# Substitutions in a minibinder against a bacterial family 2 glycosyltransferase

The target is a bacterial glycosyltransferase family 2 protein, possibly just one domain of it, and the starting design is an 88-residue minibinder.

Target sequence: MMDNFPSVSIVIVNLNGKHHLHDCFQSIQRLNYPKDKIEVILVDNGSTDGSVEYVSKKFSWVKLICN

Starting design: MLRFRFRIDFPGDVRVEIEFEIDENGNLRITRPSARRGDRPDPDIAAFYADLIRSAYRRVLNKDPDPRFSWEKVQAFLQEFLDEVARQ

Co-folded model of the target and the binder:
Amino acid sequence: MMDNFPSVSIVIVNLNGKHHLHDCFQSIQRLNYPKDKIEVILVDNGSTDGSVEYVSKKFSWVKLICN
Amino acid sequence: MLRFRFRIDFPGDVRVEIEFEIDENGNLRITRPSARRGDRPDPDIAAFYADLIRSAYRRVLNKDPDPRFSWEKVQAFLQEFLDEVARQ
Repeated sequence: MMDNFPSVSIVIVNLNGKHHLHDCFQSIQRLNYPKDKIEVILVDNGSTDGSVEYVSKKFSWVKLICN
Repeated sequence: MLRFRFRIDFPGDVRVEIEFEIDENGNLRITRPSARRGDRPDPDIAAFYADLIRSAYRRVLNKDPDPRFSWEKVQAFLQEFLDEVARQ
């Protein structure tokens, strides 16, 4: 029997939620799931709290879309 | 404000989407999933995964009944759900 690992896209819509981002991405990283089957996308809707800079530096594996 | 959505792609051109919300009381709410096969909505697939989602969330709440949002609760839910998906 072969394990079934579908591809998962996790889309996070952020506006000034920087204080959640560390725990958010840490929780995703801790999932027991093939890392090549998970993509994480942050859609930033114009944050002014340093969210984009923080993610680009600390979580470069996260795909950023800045609106 | 934080809103997040999970899109899961399965073999056979099947897609399931789940959205998480935090209500005005800080409680985690998981909305009813949608599902498609190809370009067509598939209510039977949606109902099947709705049952899996409900069961996974119930298992999480049985272990930690606090309804308040936490990333630990989201992680526990995702793990329970993905484990069940892998068993199908």

All structures and outcomes here are computed rather than measured, with each variant judged by how a structure prediction model scores its interface.

The binder meets the target with its first strand and its second helix. The strand pairs with a target strand, the backbones of binder R3, R5, R7 and D9 hydrogen-bonding to those of target V13, V11, S9 and S7. The alternating side chains, binder F4, F6, I8 and F10, cover target I12, I10, V8 and P6. Just ahead of the strand, binder L2 rests on target H20.

Along the helix, binder W71, Q75, L78 and Q79 follow a target helix and the loop after it, from D23 to N32. Farther on, binder L82, V85 and A86 meet target Y33, P6 and F5, respectively. This design is the current lead until a variant outscores it.

Round 1. F4M/D9T, both in the binder's first strand, is predicted to be harmless, with no gain to justify keeping it. The flexible methionine holds the phenylalanine's contact with target I12 and also reaches I10. Threonine preserves the backbone hydrogen bond to target S7, although binder R7 loses its side-chain contacts, including those with target S9. Intact strand pairing and a hydrophobic replacement at position 4 may explain the tolerance.

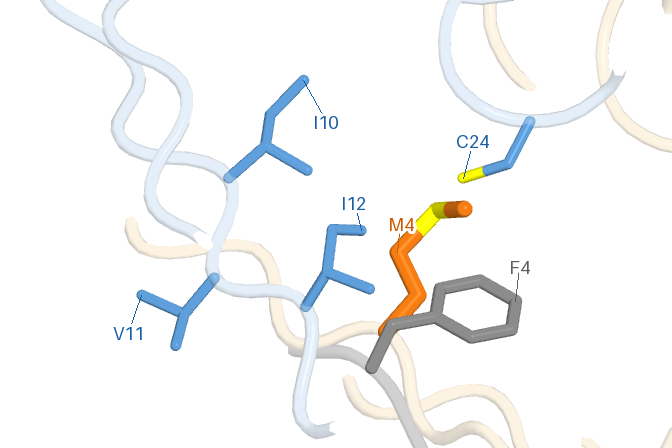
F4M beside target I10, V11, I12 and C24, with the old side chain gray, the new one orange and target residues blue. Dashes in these pictures mark polar contacts in a single prediction; only those that persist from model to model count as bonds in the text.

Round 2. I53L/P67G, in the binder's first helix and a loop, is superior by the score. Neither position touches the target consistently, before or after. New contacts appear elsewhere: binder R3 with target V13, binder F4 with target C24, and binder L82 with target V8. A reshaped hydrophobic side chain and a more flexible loop may let the binder settle differently, but their effects cannot be separated. The variant becomes the current lead.

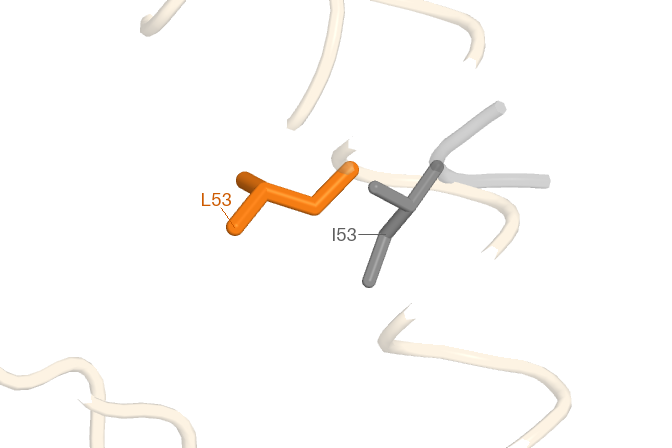
I53L, with no target residue near enough to be drawn.

Round 3. The strand substitutions I8R/F10Q make the design less likely to bind, by the model. Arginine keeps the isoleucine's contact with target P6 but loses V8, while glutamine gives up the phenylalanine's hold on target P6. Binder F6 also leaves target I10, and the backbone bond from binder D9 to target S7 disappears. Polar side chains probably suit this nonpolar patch poorly, allowing the end of the strand to loosen.

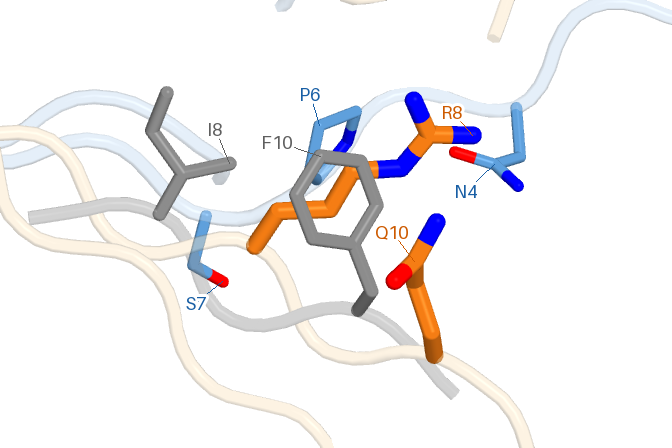
I8R/F10Q near target N4, P6 and S7, with the old binder laid onto the new pose.

Round 4. L78F/L82Y, in the second helix, scores about level with the current lead and is not adopted. Phenylalanine at 78 stays on target L31 and adds I28, and tyrosine at 82 meets target V8 and Y33 just as leucine does. Binder R5 gains target V11, while binder F6 loses target V8. This hydrophobic surface seems to have room for the two rings without rewarding their extra bulk.

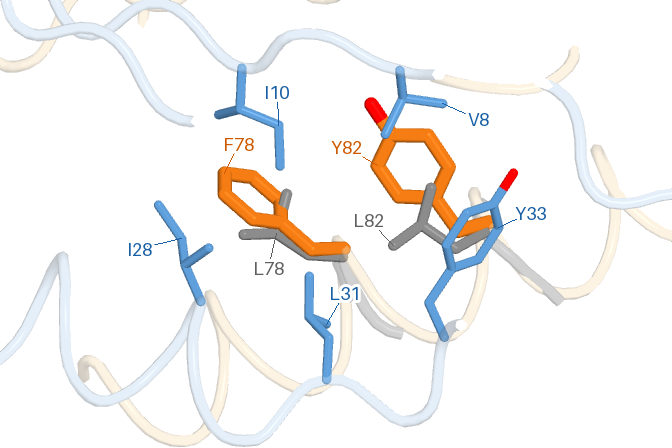
L78F/L82Y among target V8, I10, I28, L31 and Y33.

Round 5. R7P/V85I, one substitution in the strand and one in the second helix, is predicted to be harmful. Proline retains a backbone hydrogen bond to target S9 and lies against S9 and V11. Isoleucine only grazes target P6, V8 and Y33, where valine sits steadily on P6. Proline lacks an amide hydrogen and generally fits strands badly, and the larger residue at 85 may also sit awkwardly, so either could be responsible.

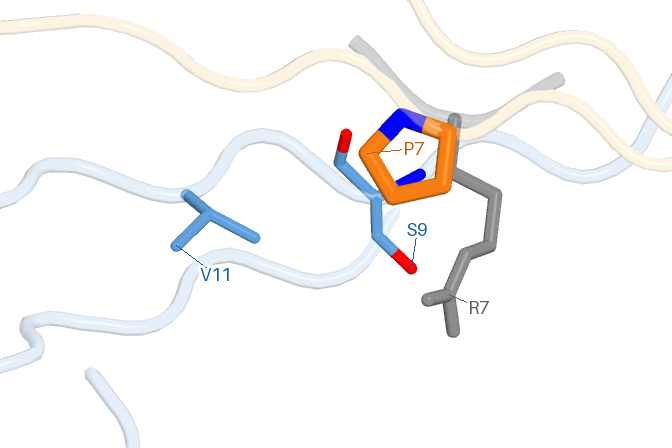
R7P next to target S9 and V11.

Round 6. With L78Q/V85S in the second helix, the design is inferior by the score. Leucine's steady contact with target L31 gives way to glutamine's faint brushes with S27, I28 and L31. Serine does not maintain valine's contact with target P6, and binder F6 and A86 lose target V8 and F5, respectively. The likely cost is that two polar groups now face a surface better matched by hydrocarbon.

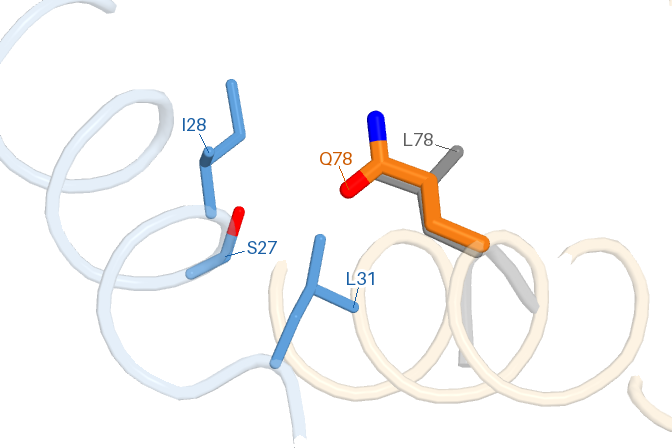
L78Q with target S27, I28 and L31.

Round 7. L2A/Q75N, in the binder's opening loop and second helix, lowers the modelled likelihood of binding. In the current lead, L2 spans target I12, H20, L21 and C24, whereas the short alanine holds none of them. Nearby, binder F4 loses target C24 too. Asparagine hydrogen-bonds to the backbone of target S27 but, being one carbon shorter than glutamine, no longer reaches R30. The new bond apparently does not make up for the lost packing.

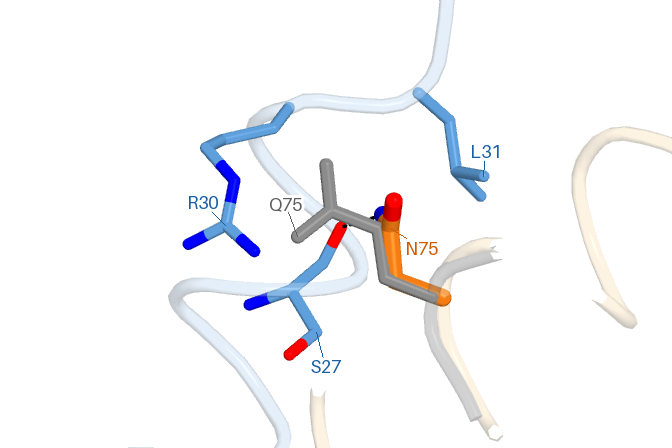
Q75N alongside target S27, R30 and L31.

Round 8. The second-helix pair Q75L/A86M is predicted to be harmful. Leucine keeps target S27 and R30 and adds L31, and methionine extends alanine's contact with target F5 to M2 and P6. However, binder F4, L78 and L82 lose target C24, L31 and V8, respectively. The substituted residues may be gaining their contacts at the expense of more useful ones elsewhere in the interface.

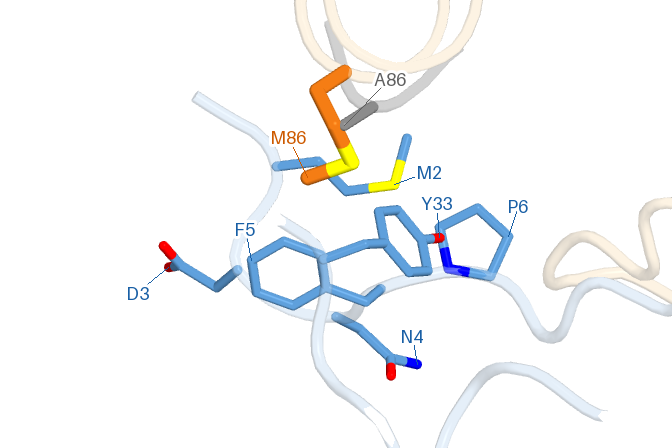
A86M near target M2, D3, N4, F5, P6 and Y33.

Round 9. F4L/L82F, in the strand and second helix, scores below the current lead. Leucine at 4 still touches target I12 but misses C24. Phenylalanine at 82 adds target L31 to V8 and Y33, while binder L78 loses that same L31 and binder F6 loses target V8. The ring may displace its neighbors, but tyrosine is tolerated here in round 4, so size at 82 is not a sufficient explanation.

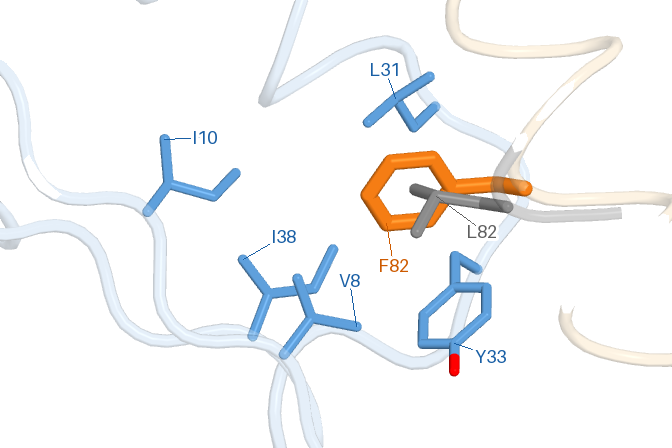
L82F among target V8, I10, L31, Y33 and I38.

Round 10. R3I/V85W, again in the strand and second helix, is much less likely to bind, by the model. Isoleucine preserves the backbone bond to target V13 but lacks arginine's packing against it. Tryptophan covers target V8 as well as P6, and binder L82 loses its own contact with that valine. Crowding by the large indole ring is plausible, though these modest contact changes do not fully explain so large a drop.

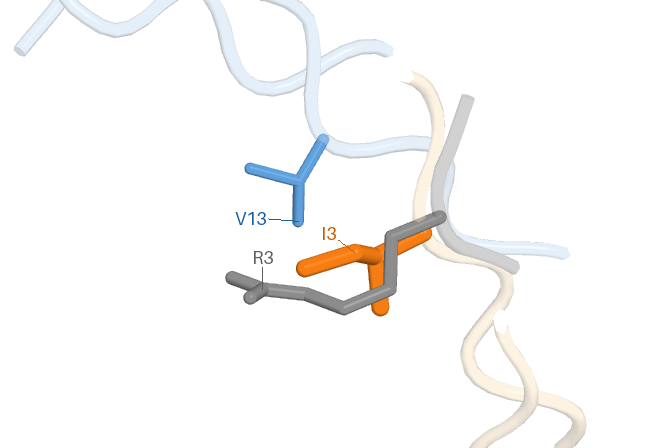
R3I opposite target V13.

Round 11. F10L/Q75Y, at the strand's end and in the second helix, is predicted to be harmless, and the current lead stands. Leucine takes over the phenylalanine's contact with target P6, although binder I8 slips off that proline. Tyrosine retains glutamine's contacts with target S27 and R30 and adds L31. Position 10 thus appears able to do without a ring when its side chain remains hydrophobic.

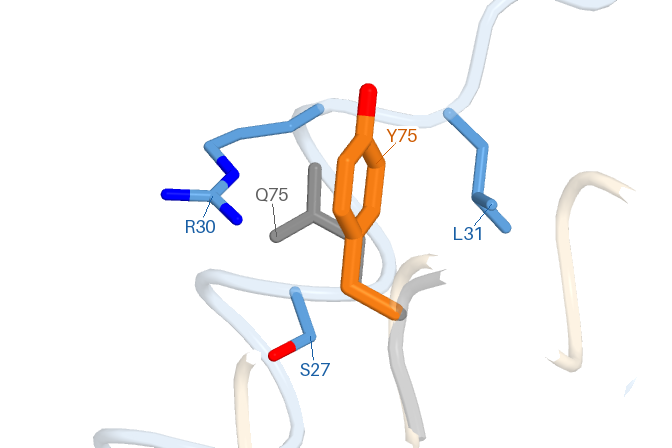
Q75Y beside target S27, R30 and L31.

Round 12. The strand variant I8F/F10E is inferior by the score. Phenylalanine at 8 keeps target V8 but loses P6, and glutamate at 10 only skims target N4 and P6. Binder R5 picks up target V11, but the backbone bond between binder D9 and target S7 is lost. As in round 3, a polar residue at 10 accompanied by a change at 8 seems to fray the strand pairing.

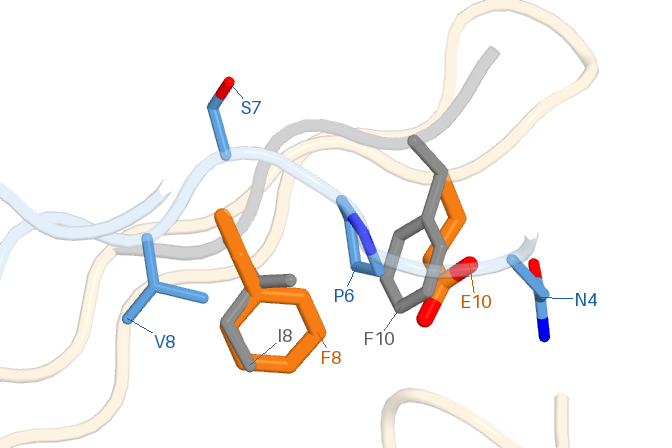
I8F/F10E with target N4, P6, S7 and V8.

Round 13. V74L/L78M, in the second helix, is predicted to be helpful. Position 74 has no lasting target contact with either residue, and methionine at 78 rests on target L31 as leucine does, so the contacts do not explain the gain. Methionine's flexibility might improve the fit, or leucine at 74 might seat the helix better. Both substitutions are carried forward, joining I53L/P67G in the current lead.

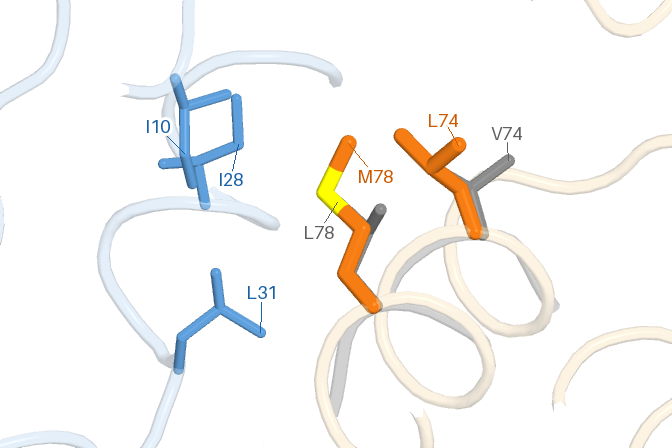
V74L/L78M shown with target I10, I28 and L31.

Round 14. M78V/Q79L, in the same helix, is far inferior by the score. Valine still touches target L31. Leucine at 79 stays against target N32 but loses L31, and it cannot make glutamine's hydrogen bond to the N32 backbone. Farther away, binder L2 loses target I12 and C24, and binder F4 also leaves that cysteine. Removing a polar anchor while adding valine, a short residue that favors helices less, may shift the binder on the target.

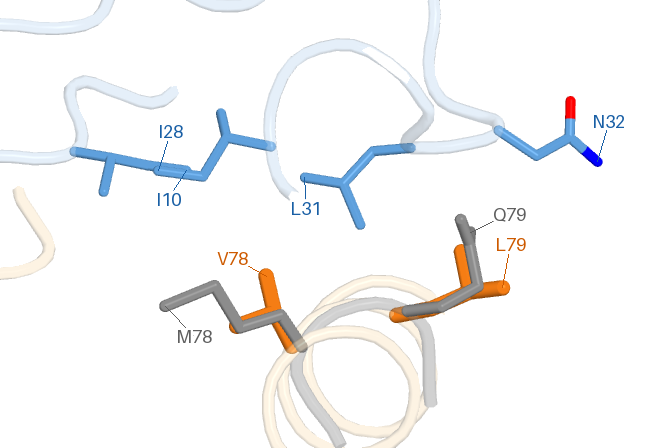
M78V/Q79L near target I10, I28, L31 and N32.

Round 15. Placing I8F/F10L in the strand makes binding less likely, by the model. Leucine at 10 maintains contact with target P6, but phenylalanine at 8 again holds only target V8. Binder L2 and F6 lose target I12 and V8, respectively. Because F10L is tolerated in round 11, suspicion falls on I8F, although the different backgrounds leave this an inference.

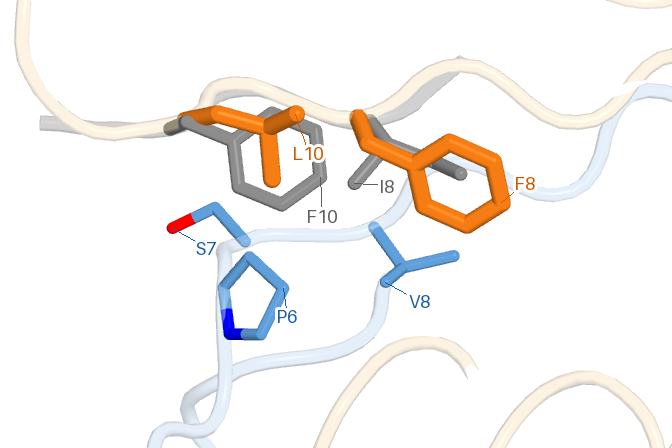
I8F/F10L beside target P6, S7 and V8.

Round 16. M1L/I8L, at the binder's amino terminus and in its strand, is predicted to be harmful. Residue 1 goes from no consistent contact to a glancing one with target V13. Leucine at 8 keeps target V8 but loses P6, and binder F6 comes away from target V8. Leucine and isoleucine differ only in branching, which suggests that shape matters at position 8 as well as hydrophobicity.

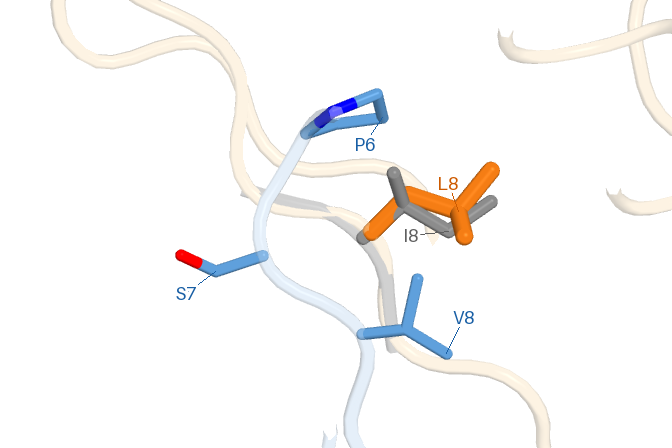
I8L next to target P6, S7 and V8.

Round 17. F6L/D9F, within the strand, falls below the current lead in score. The smaller leucine touches target I10 alone, where phenylalanine bridges V8 and I10. At position 9, the new ring lies against target S7 and the backbone bond survives. Binder I8 also loses target V8, so thinner coverage of that valine may outweigh the added contact.

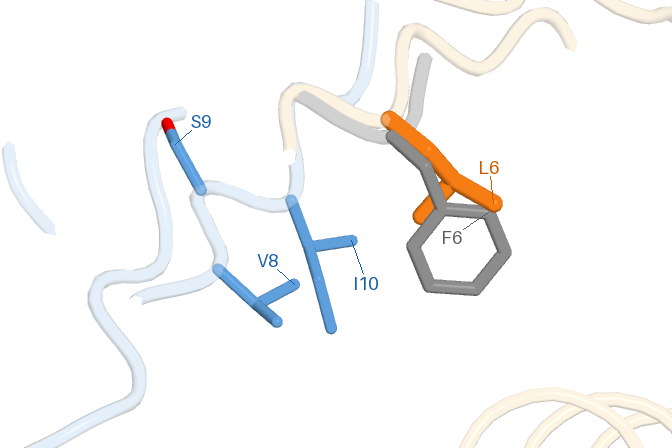
F6L opposite target V8, S9 and I10.

Round 18. L2R/M78E, in the opening loop and second helix, is predicted to be very harmful. Arginine hydrogen-bonds to target H20 but gives up leucine's packing, which in this lead covers target I12, N14, H20 and C24. Glutamate remains against target L31, putting a charge beside a nonpolar side chain. Binder F4, F6 and Q75 lose target C24, V8 and R30, respectively. Stripping water from charged groups is costly, and that probably compounds the lost packing.

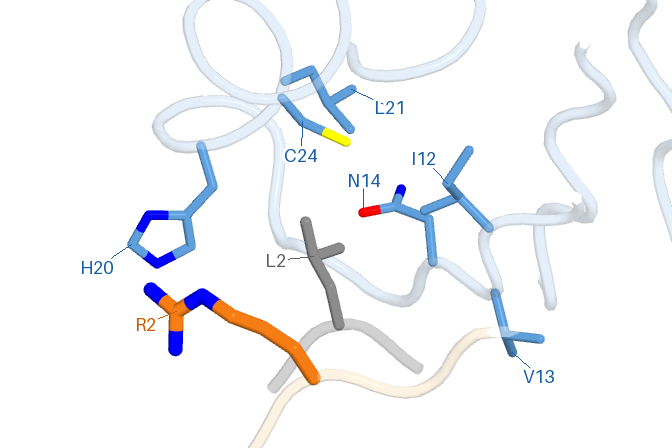
L2R among target I12, V13, N14, H20, L21 and C24.

Round 19. L2I/W71R, also in the opening loop and second helix, is inferior by the score. Of leucine's partners, isoleucine retains only target H20. Arginine forms a salt bridge with target D23 and keeps the backbone hydrogen bond to S27, but it loses tryptophan's contacts with target H20 and C24 and approaches the like-charged R30. Binder L74 and M78 gain target S27 and I28, while binder F6 loses target V8. The salt bridge seems too little to offset the repulsion and reduced packing.

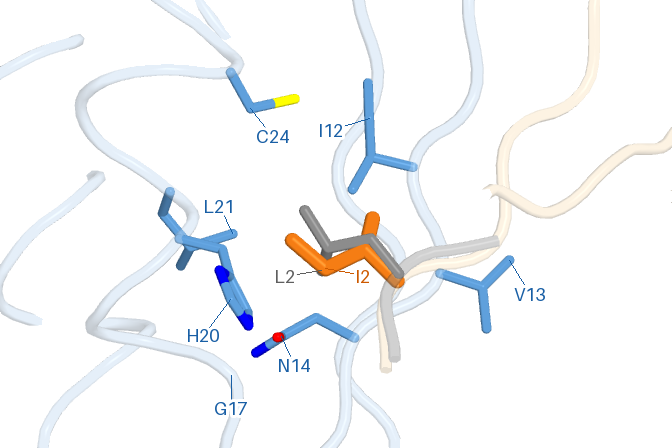
L2I with target I12, V13, N14, G17, H20, L21 and C24.

The best design overall is the one from round 13, carrying I53L/P67G/V74L/L78M. It is far superior to the starting design by the score, and its interface is predicted with confidence.

Final design: MLRFRFRIDFPGDVRVEIEFEIDENGNLRITRPSARRGDRPDPDIAAFYADLLRSAYRRVLNKDPDGRFSWEKLQAFMQEFLDEVARQ

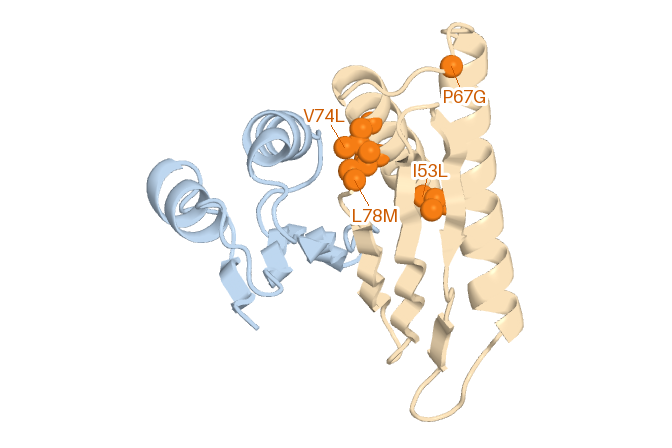
The whole final complex, with the target pale blue, the binder pale orange and side chains that differ from the start as orange spheres.

Against this target, the predictions favor a binder strand paired with target S7 to V13, backed by a helix that covers the adjoining hydrophobic surface. They also favor keeping L53, G67 and L74, as part of the successful pairs, even though these binder residues make no steady target contact. Since every round changes two residues, preferences at single positions remain inferences.

Along the binder's strand, positions 3, 5, 7 and 9 supply backbone hydrogen bonds, and the even positions supply hydrophobic packing. The favored side chains are leucine at 2, phenylalanine or methionine at 4, phenylalanine at 6, isoleucine at 8 to span target P6 and V8, and phenylalanine or leucine at 10.

Along the binder's helix, the predictions favor tryptophan at 71 against target H20, D23 and C24, and glutamine or tyrosine at 75 against target S27 and R30. Position 78 suits a sizable nonpolar residue on target L31, with methionine in the best design. Glutamine at 79 bonds to the backbone of target N32, leucine at 82 covers target V8 and Y33, and the compact V85 and A86 fit against target P6 and F5.

The predictions disfavor polar or charged residues at binder positions 2, 8, 10 and 78, proline within the paired strand, and extra bulk at 85 or 86. Even isomeric swaps at 2 and 8 deserve caution, as does any new contact that comes at the expense of existing packing on target P6, V8, C24 or L31.